The target was the response regulator receiver from Saccharophagus degradans.

Target sequence: MSVDKRFVVLIVDDDADDVFLARAAAQQAGIPVELISVENGDELYGFLNQKGRYAGVRRPDLILLDLNMPVIDGRQVLQELKQPDGEFRSIPIVVHTTSGSPDDVKFCYEAGANSYLVKSADFNQLKSAMDNLLKYWFVTVYHP

Starting minibinder sequence: SEEFEKLRKKAQKRVKEKAKKALDNGDTLEELLVKLAERANQVKQVYEQKPNLSDEELVYLYFLVIFYEQRIEEVIAAL

All structures and binding outcomes described here were predicted computationally, and none was measured.

The first variant changed binder glutamate 57, which lay against target Phe20 from the third helix, to methionine. The edit was expected to leave binding about as it was in the template, meaning the best design so far, here the starting sequence. Met57 lay against the same ring, suggesting that this contact did not depend on a carboxylate. The edit was not kept.

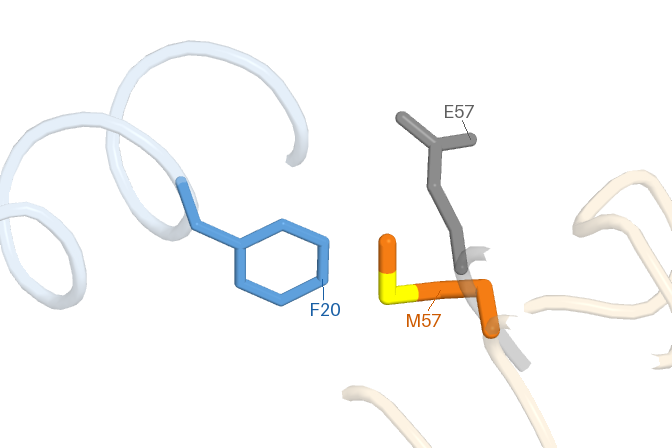
Glutamate 57 to methionine beside target Phe20, with the old side chain in gray, the new one in orange and the target in blue. These views use one predicted model apiece and draw its polar contacts as dashes; some don't hold up in repeat predictions, and the text doesn't count them.

The next variant combined lysine 21 to glutamate, proline 51 to methionine and leucine 61 to isoleucine. Lys21 had grazed target Asp14, while Pro51 and Leu61 had rested on target Gln28 and Phe20, respectively. The predicted effect on binding, judged against the template, was a reduction. No reliable pose emerged to show which edit was responsible, and all were discarded.

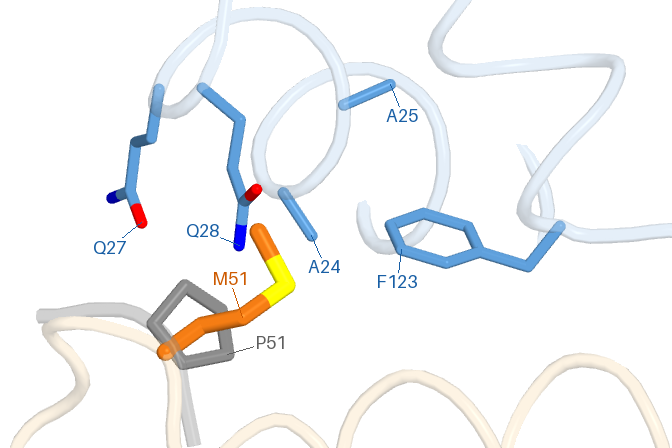
Proline 51 to methionine, with target Ala24, Ala25, Gln27, Gln28 and Phe123.

In the binder's second helix, valine 46, which touched target Ala24 and Phe123, was changed to leucine. Carrying this edit, the binder was predicted to bind far better, and it became the template. Leu46 kept the same partners, and its longer side chain probably filled this hydrophobic patch more snugly. Elsewhere, binder Arg14 met target Ala16, binder Arg39 formed a salt bridge with target Asp17, and binder Asn41 hydrogen-bonded to the target backbone at Ala121, while binder Pro51 left target Gln28.

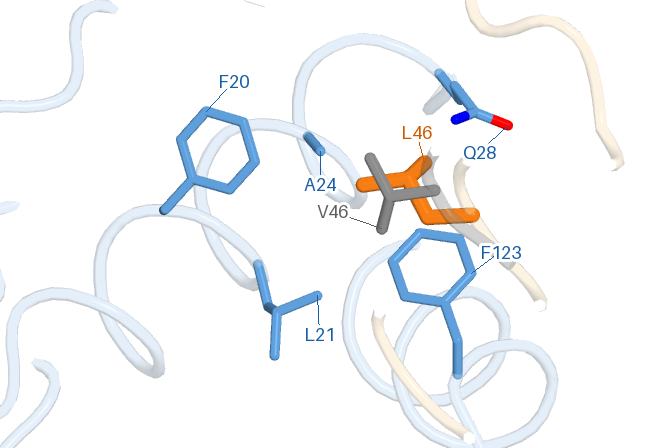
Valine 46 to leucine among target Phe20, Leu21, Ala24, Gln28 and Phe123.

Lysine 18 to phenylalanine, glutamate 38 to asparagine and glutamine 42 to leucine were then made together. Lys18 had formed a salt bridge with target Asp15, and Glu38 had touched target Ala121. Gln42 had lain against target Leu21 and Ala121 and hydrogen-bonded to the backbone of Ser120. As modeled, the combination appeared to enhance binding, and all three edits entered the template.

Phe18 only brushed Asp15 and Asn38 stayed on Ala121, but Leu42 spread across target Leu21, Ser120, Ala121, Asp122 and Phe123. Binder Lys21 gained a hydrogen bond to the backbone of target Asn68, and binder Gln45 and Leu46 gained packing while Arg14 and Arg39 lost some. Burying leucine beside Leu46 may have outweighed the lost polar bonds, although no edit was tested alone.

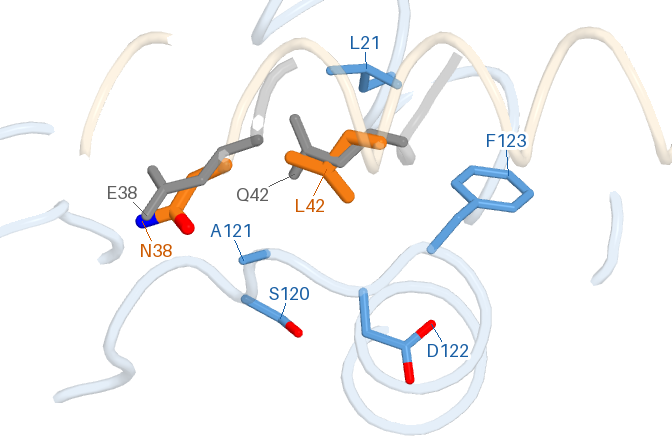
Glutamine 42 to leucine and glutamate 38 to asparagine, with target Leu21 and Ser120 to Phe123.

Another variant joined leucine 42 to arginine, glutamine 45 to arginine and leucine 53 to glutamine. Leu42 had covered target Leu21 and the stretch from Ser120 to Phe123, Gln45 had hydrogen-bonded to target Asp122 and the Phe123 backbone, and Leu53 had touched target Phe20. These edits were expected to weaken binding greatly and were dropped. The binder could not be placed with confidence, perhaps because bulky, charged side chains were poorly suited to a closely packed, partly nonpolar surface.

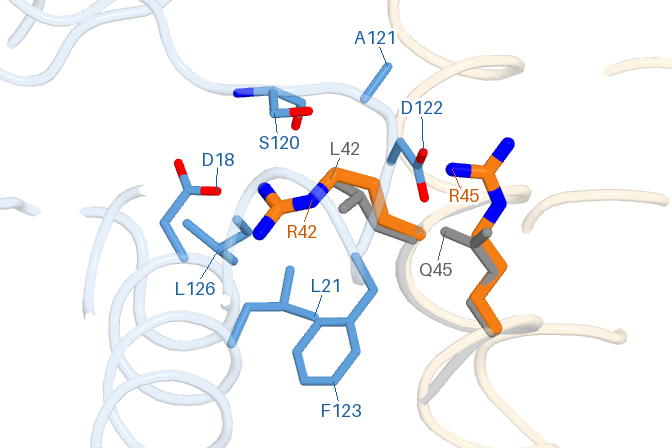
Leucine 42 to arginine and glutamine 45 to arginine, laid onto the template's pose near target Asp18, Leu21, Ser120 to Phe123 and Leu126.

Asparagine 52, a binder loop residue in marginal contact with target Gln28, was changed to glycine. The computed effect on binding was roughly neutral, and the template was retained. Gly52 had no persistent partner on the target, which suggested that the original contact had contributed little.

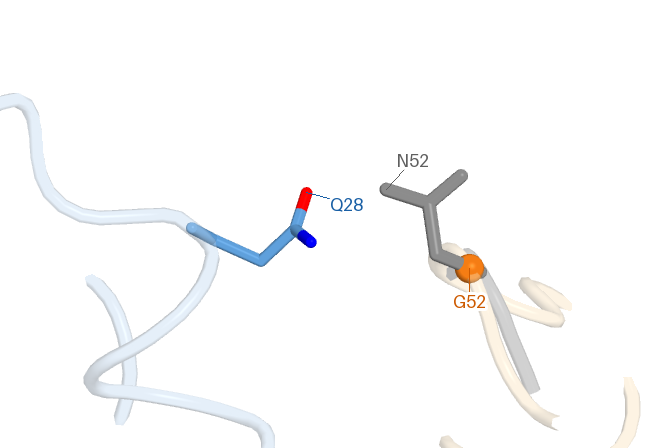
Asparagine 52 to glycine near target Gln28.

Its neighbor, proline 51, which in this template again rested on target Gln28, was changed to threonine. With this edit, the binder was essentially unchanged in predicted binding, so proline stayed. Thr51 only skimmed Gln28. Binder Val43 gained contact with target Leu21 as binder Leu46 lost target Phe20 and Leu21, shifts that may have been small or compensating.

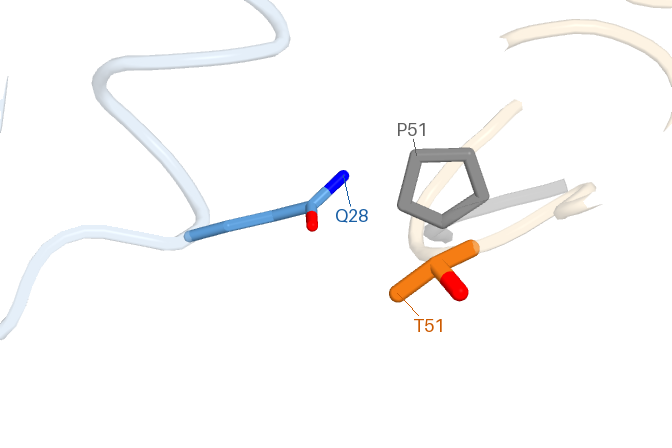
Proline 51 to threonine near target Gln28.

Glutamine 49 to asparagine altered a binder residue that lay on target Phe123 and hydrogen-bonded to target Asn124 and Lys127. In the model, the edit appeared to impair binding, and it was rejected. Asn49 made no lasting contact with the target. Asparagine carries the same amide on a chain one methylene shorter, so the likely cause was insufficient reach.

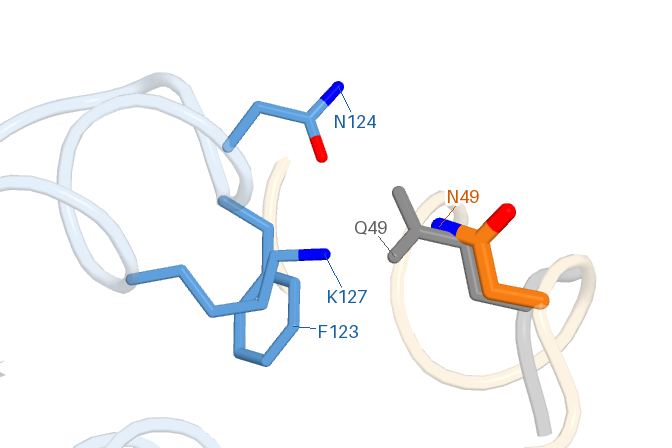
Glutamine 49 to asparagine, with target Phe123, Asn124 and Lys127.

Lysine 21 to glutamate was next combined with arginine 39 to tryptophan and leucine 46 to isoleucine. Lys21 had engaged target Asp14 and the Asn68 backbone, Arg39 had formed salt bridges with target Asp15 and Asp18, and Leu46 had contacted target Phe20, Leu21, Ala24 and Phe123. The set was expected to weaken binding severely and was not adopted. No dependable pose was obtained. Removing positive charges and adding a negative one opposite an acidic surface was a plausible cause, but could not be separated from the change at position 46.

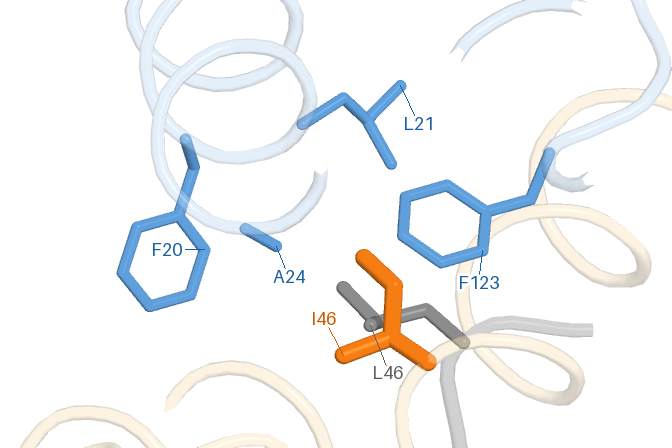
Leucine 46 to isoleucine, with target Phe20, Leu21, Ala24 and Phe123.

In the binder's first helix, asparagine 25, which had no consistent contact with the target, was changed to arginine. Judged against the template, the predicted effect was about neutral, and the edit was left out. Arg25 reached target Asn68 and binder Arg14 regained packing on target Asp17, while binder Leu46 lost target Phe20. An added contact at the rim apparently offered no net benefit.

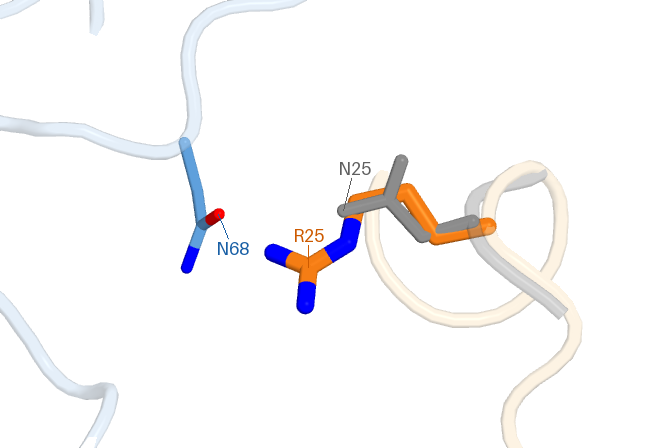
Asparagine 25 to arginine beside target Asn68.

The following variant carried phenylalanine 18 to tyrosine, glutamine 45 to aspartate and leucine 61 to asparagine. Phe18 had lightly touched target Asp15, Gln45 had packed and hydrogen-bonded at target Asp122 and Phe123, and Leu61 had lain on target Phe20. So edited, the binder was greatly impaired in predicted binding, and the template stood. Its placement was uncertain, so repulsion between Asp45 and target Asp122, or lost hydrophobic cover for Phe20, remained conjectures.

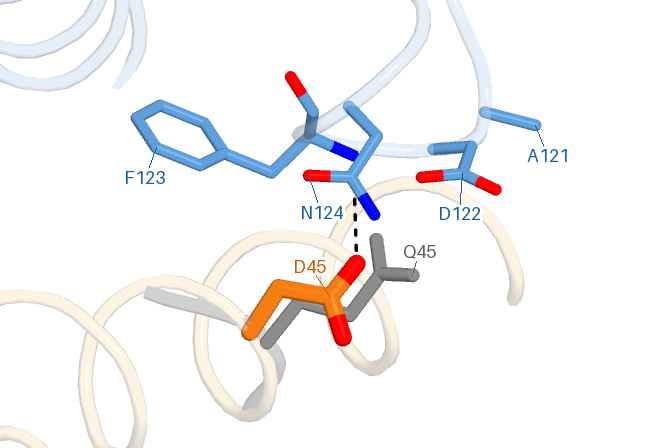
Glutamine 45 to aspartate, with target Ala121, Asp122, Phe123 and Asn124.

Leucine 42 to valine, glutamine 49 to tyrosine and glutamate 57 to lysine were tried together. Leu42 had spanned target Leu21 and Ser120 to Phe123, Gln49 had engaged target Phe123, Asn124 and Lys127, and Glu57 had touched target Phe20. When modeled, these edits appeared to impair binding sharply, and none was kept.

Val42 no longer reached Ser120. Tyr49 retained Phe123 and Asn124 and made a backbone hydrogen bond to target Gln28 but lost Lys127, while Lys57 stayed on Phe20. Binder Asn41, Gln45 and Pro51 also lost contacts. A shorter residue at 42 and a bulkier one at 49 may have unsettled the second helix against the target.

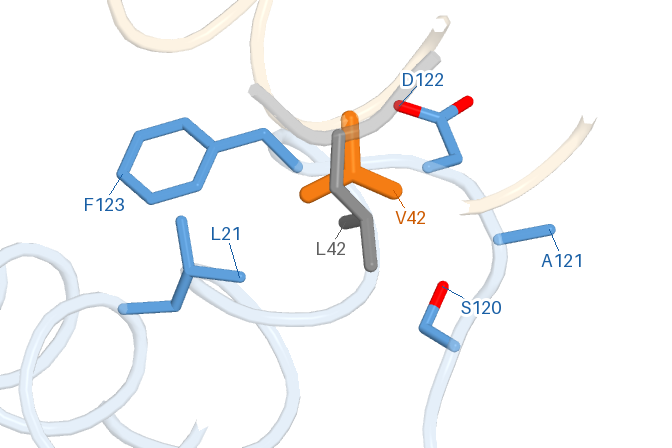
Leucine 42 to valine, with target Leu21 and Ser120 to Phe123.

Binder lysine 6, which had no regular partner on the target, was changed to arginine. This edit was expected to leave binding much as it was, and it was not carried forward. Arg6 likewise found no partner, consistent with a conservative exchange outside the interface.

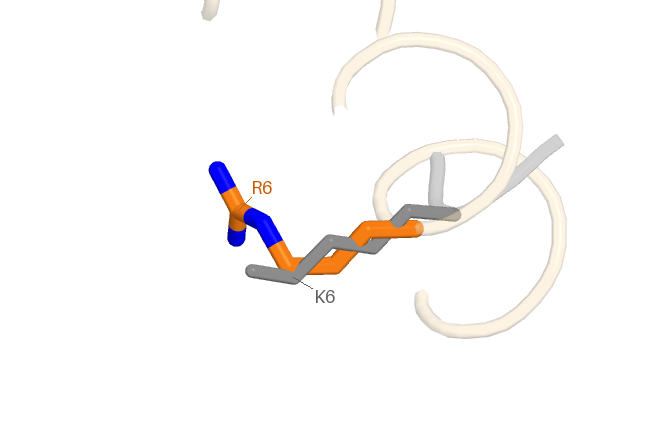
Lysine 6 to arginine, with no target residue close enough to be drawn.

Phenylalanine 18 to lysine and leucine 42 to glutamine, both returns to starting residues, were combined with leucine 46 to alanine. Phe18 had grazed target Asp15, and the leucines had together covered the patch around target Leu21 and Phe123. The computed effect on binding was a large reduction, and the variant was set aside. Lys18 recovered its salt bridge and Gln42 its bond to the target Ser120 backbone, but Ala46 reached only Phe123. The restored polar bonds seemingly could not make up for the lost hydrophobic packing.

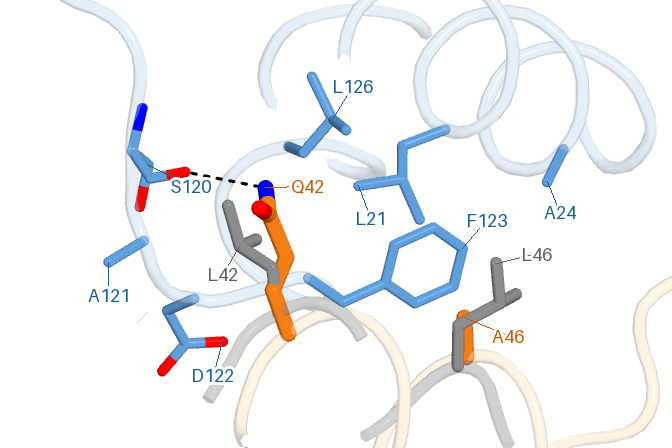
Leucine 42 to glutamine and leucine 46 to alanine, with target Leu21, Ala24, Ser120 to Phe123 and Leu126.

Leucine 46 to isoleucine was then examined alone, at the position contacting target Phe20, Leu21, Ala24 and Phe123. Carrying it, the binder was predicted to bind far worse than the template, and leucine was retained. Ile46 held Leu21 and Phe123 but lost Phe20 and Ala24, and binder Tyr60 also left Phe20. New packing by binder Arg39 and Pro51 did not compensate. Since the isomers are equal in size, shape was the probable cause: isoleucine, like the original valine, branches next to the backbone, whereas leucine carries its bulk farther out.

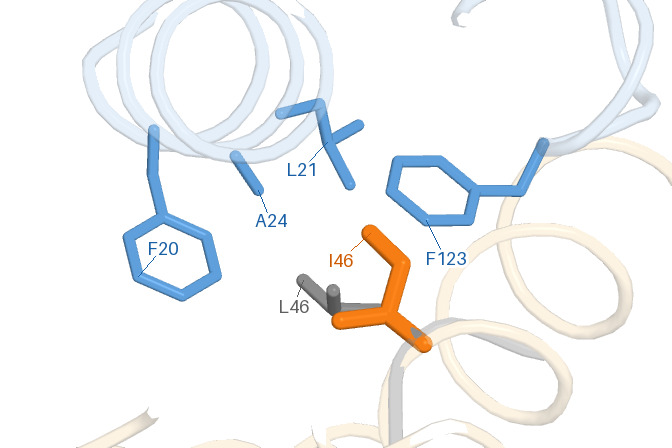
Leucine 46 to isoleucine among target Phe20, Leu21, Ala24 and Phe123.

Lysine 21 to valine replaced a binder residue that formed a salt bridge with target Asp14 and a hydrogen bond to the target Asn68 backbone. The modeled edit appeared to impair binding and was discarded. Val21 maintained no contact with the target, presumably because it lacked both the length and the charge required.

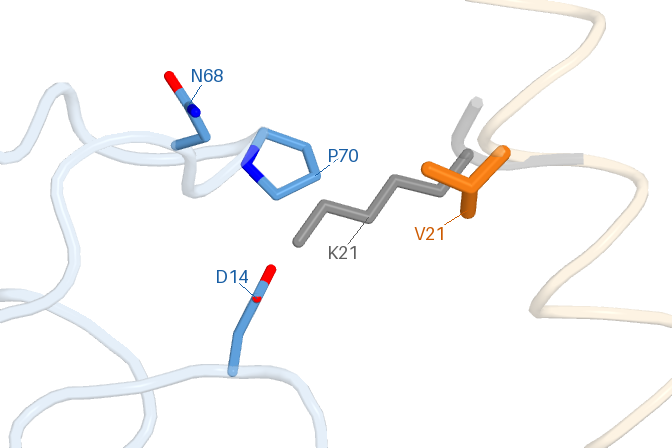
Lysine 21 to valine, with target Asp14, Asn68 and Pro70.

Binder arginine 39, the salt-bridge partner of target Asp15 and Asp18, was changed to leucine. The edit was expected to weaken binding greatly, and arginine was kept. As with the earlier variant containing tryptophan here, no trustworthy pose was found. This suggested that pairing a positive side chain with the aspartate cluster helped to anchor the whole binder.

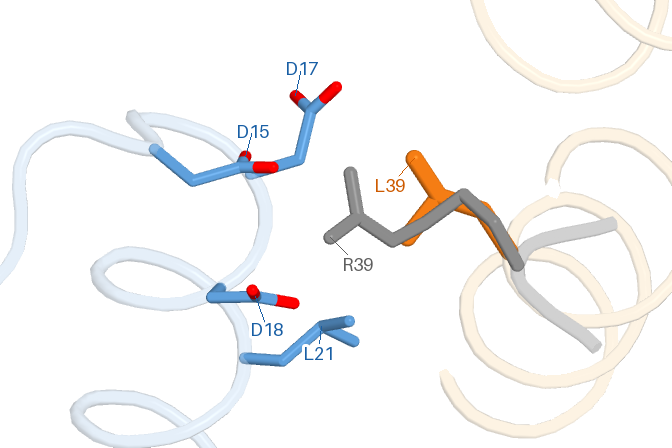
Arginine 39 to leucine, with target Asp15, Asp17, Asp18 and Leu21.

Binder leucine 61, which rested against target Phe20, was changed to tyrosine. Relative to the template, the predicted effect was a large reduction in binding, and the edit was rejected. Tyr61 still touched Phe20 and added a hydrogen bond to target Asp17, on which binder Arg14 also packed. However, binder Tyr60 lost Phe20 and binder Leu46 lost target Ala24, so the larger ring may have displaced neighboring packing.

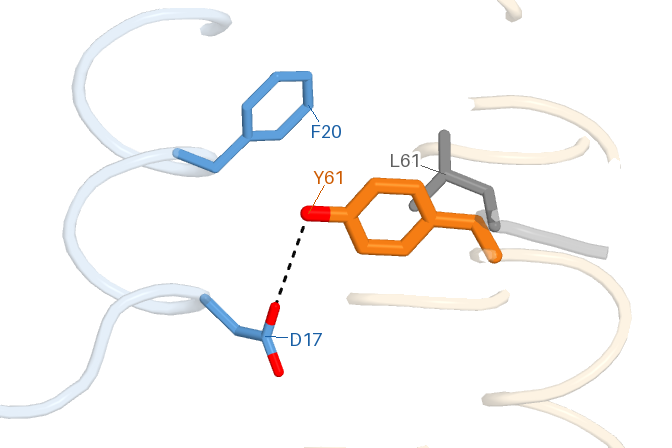
Leucine 61 to tyrosine, with target Asp17 and Phe20.

The best design overall combined valine 46 to leucine with lysine 18 to phenylalanine, glutamate 38 to asparagine and glutamine 42 to leucine. It was predicted to bind far better than the starting design, with a confidently modeled interface.

Final sequence: SEEFEKLRKKAQKRVKEFAKKALDNGDTLEELLVKLANRANLVKQLYEQKPNLSDEELVYLYFLVIFYEQRIEEVIAAL

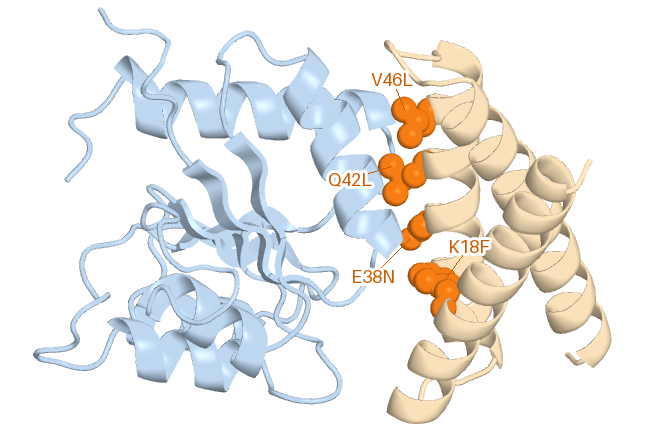
The whole final complex, with the target in pale blue, the binder in pale orange and the side chains that differ from the start as orange spheres.

Taken together, the predictions favored a hydrophobic center on the binder's second helix, set against target Phe20, Leu21, Ala24 and Phe123. Leucine at 46 had the clearest support, while leucine at 42 was supported only by combined edits. On one flank, the predictions favored long, positive side chains, with binder Arg39 facing target Asp15 and Asp18 and binder Lys21 facing target Asp14. On the other, they favored glutamine at 49 to reach target Asn124 and Lys127 and, less certainly, at 45 to bond with target Asp122. Beside target Phe20, leucine was preferred to tyrosine at binder position 61.

The predictions disfavored small or beta-branched residues at 46, nonpolar replacements at 21 and 39, a shortened amide at 49, and a hydrogen bond gained at the expense of existing packing. The single edits tried at binder positions 6, 25, 51, 52 and 57 made little predicted difference.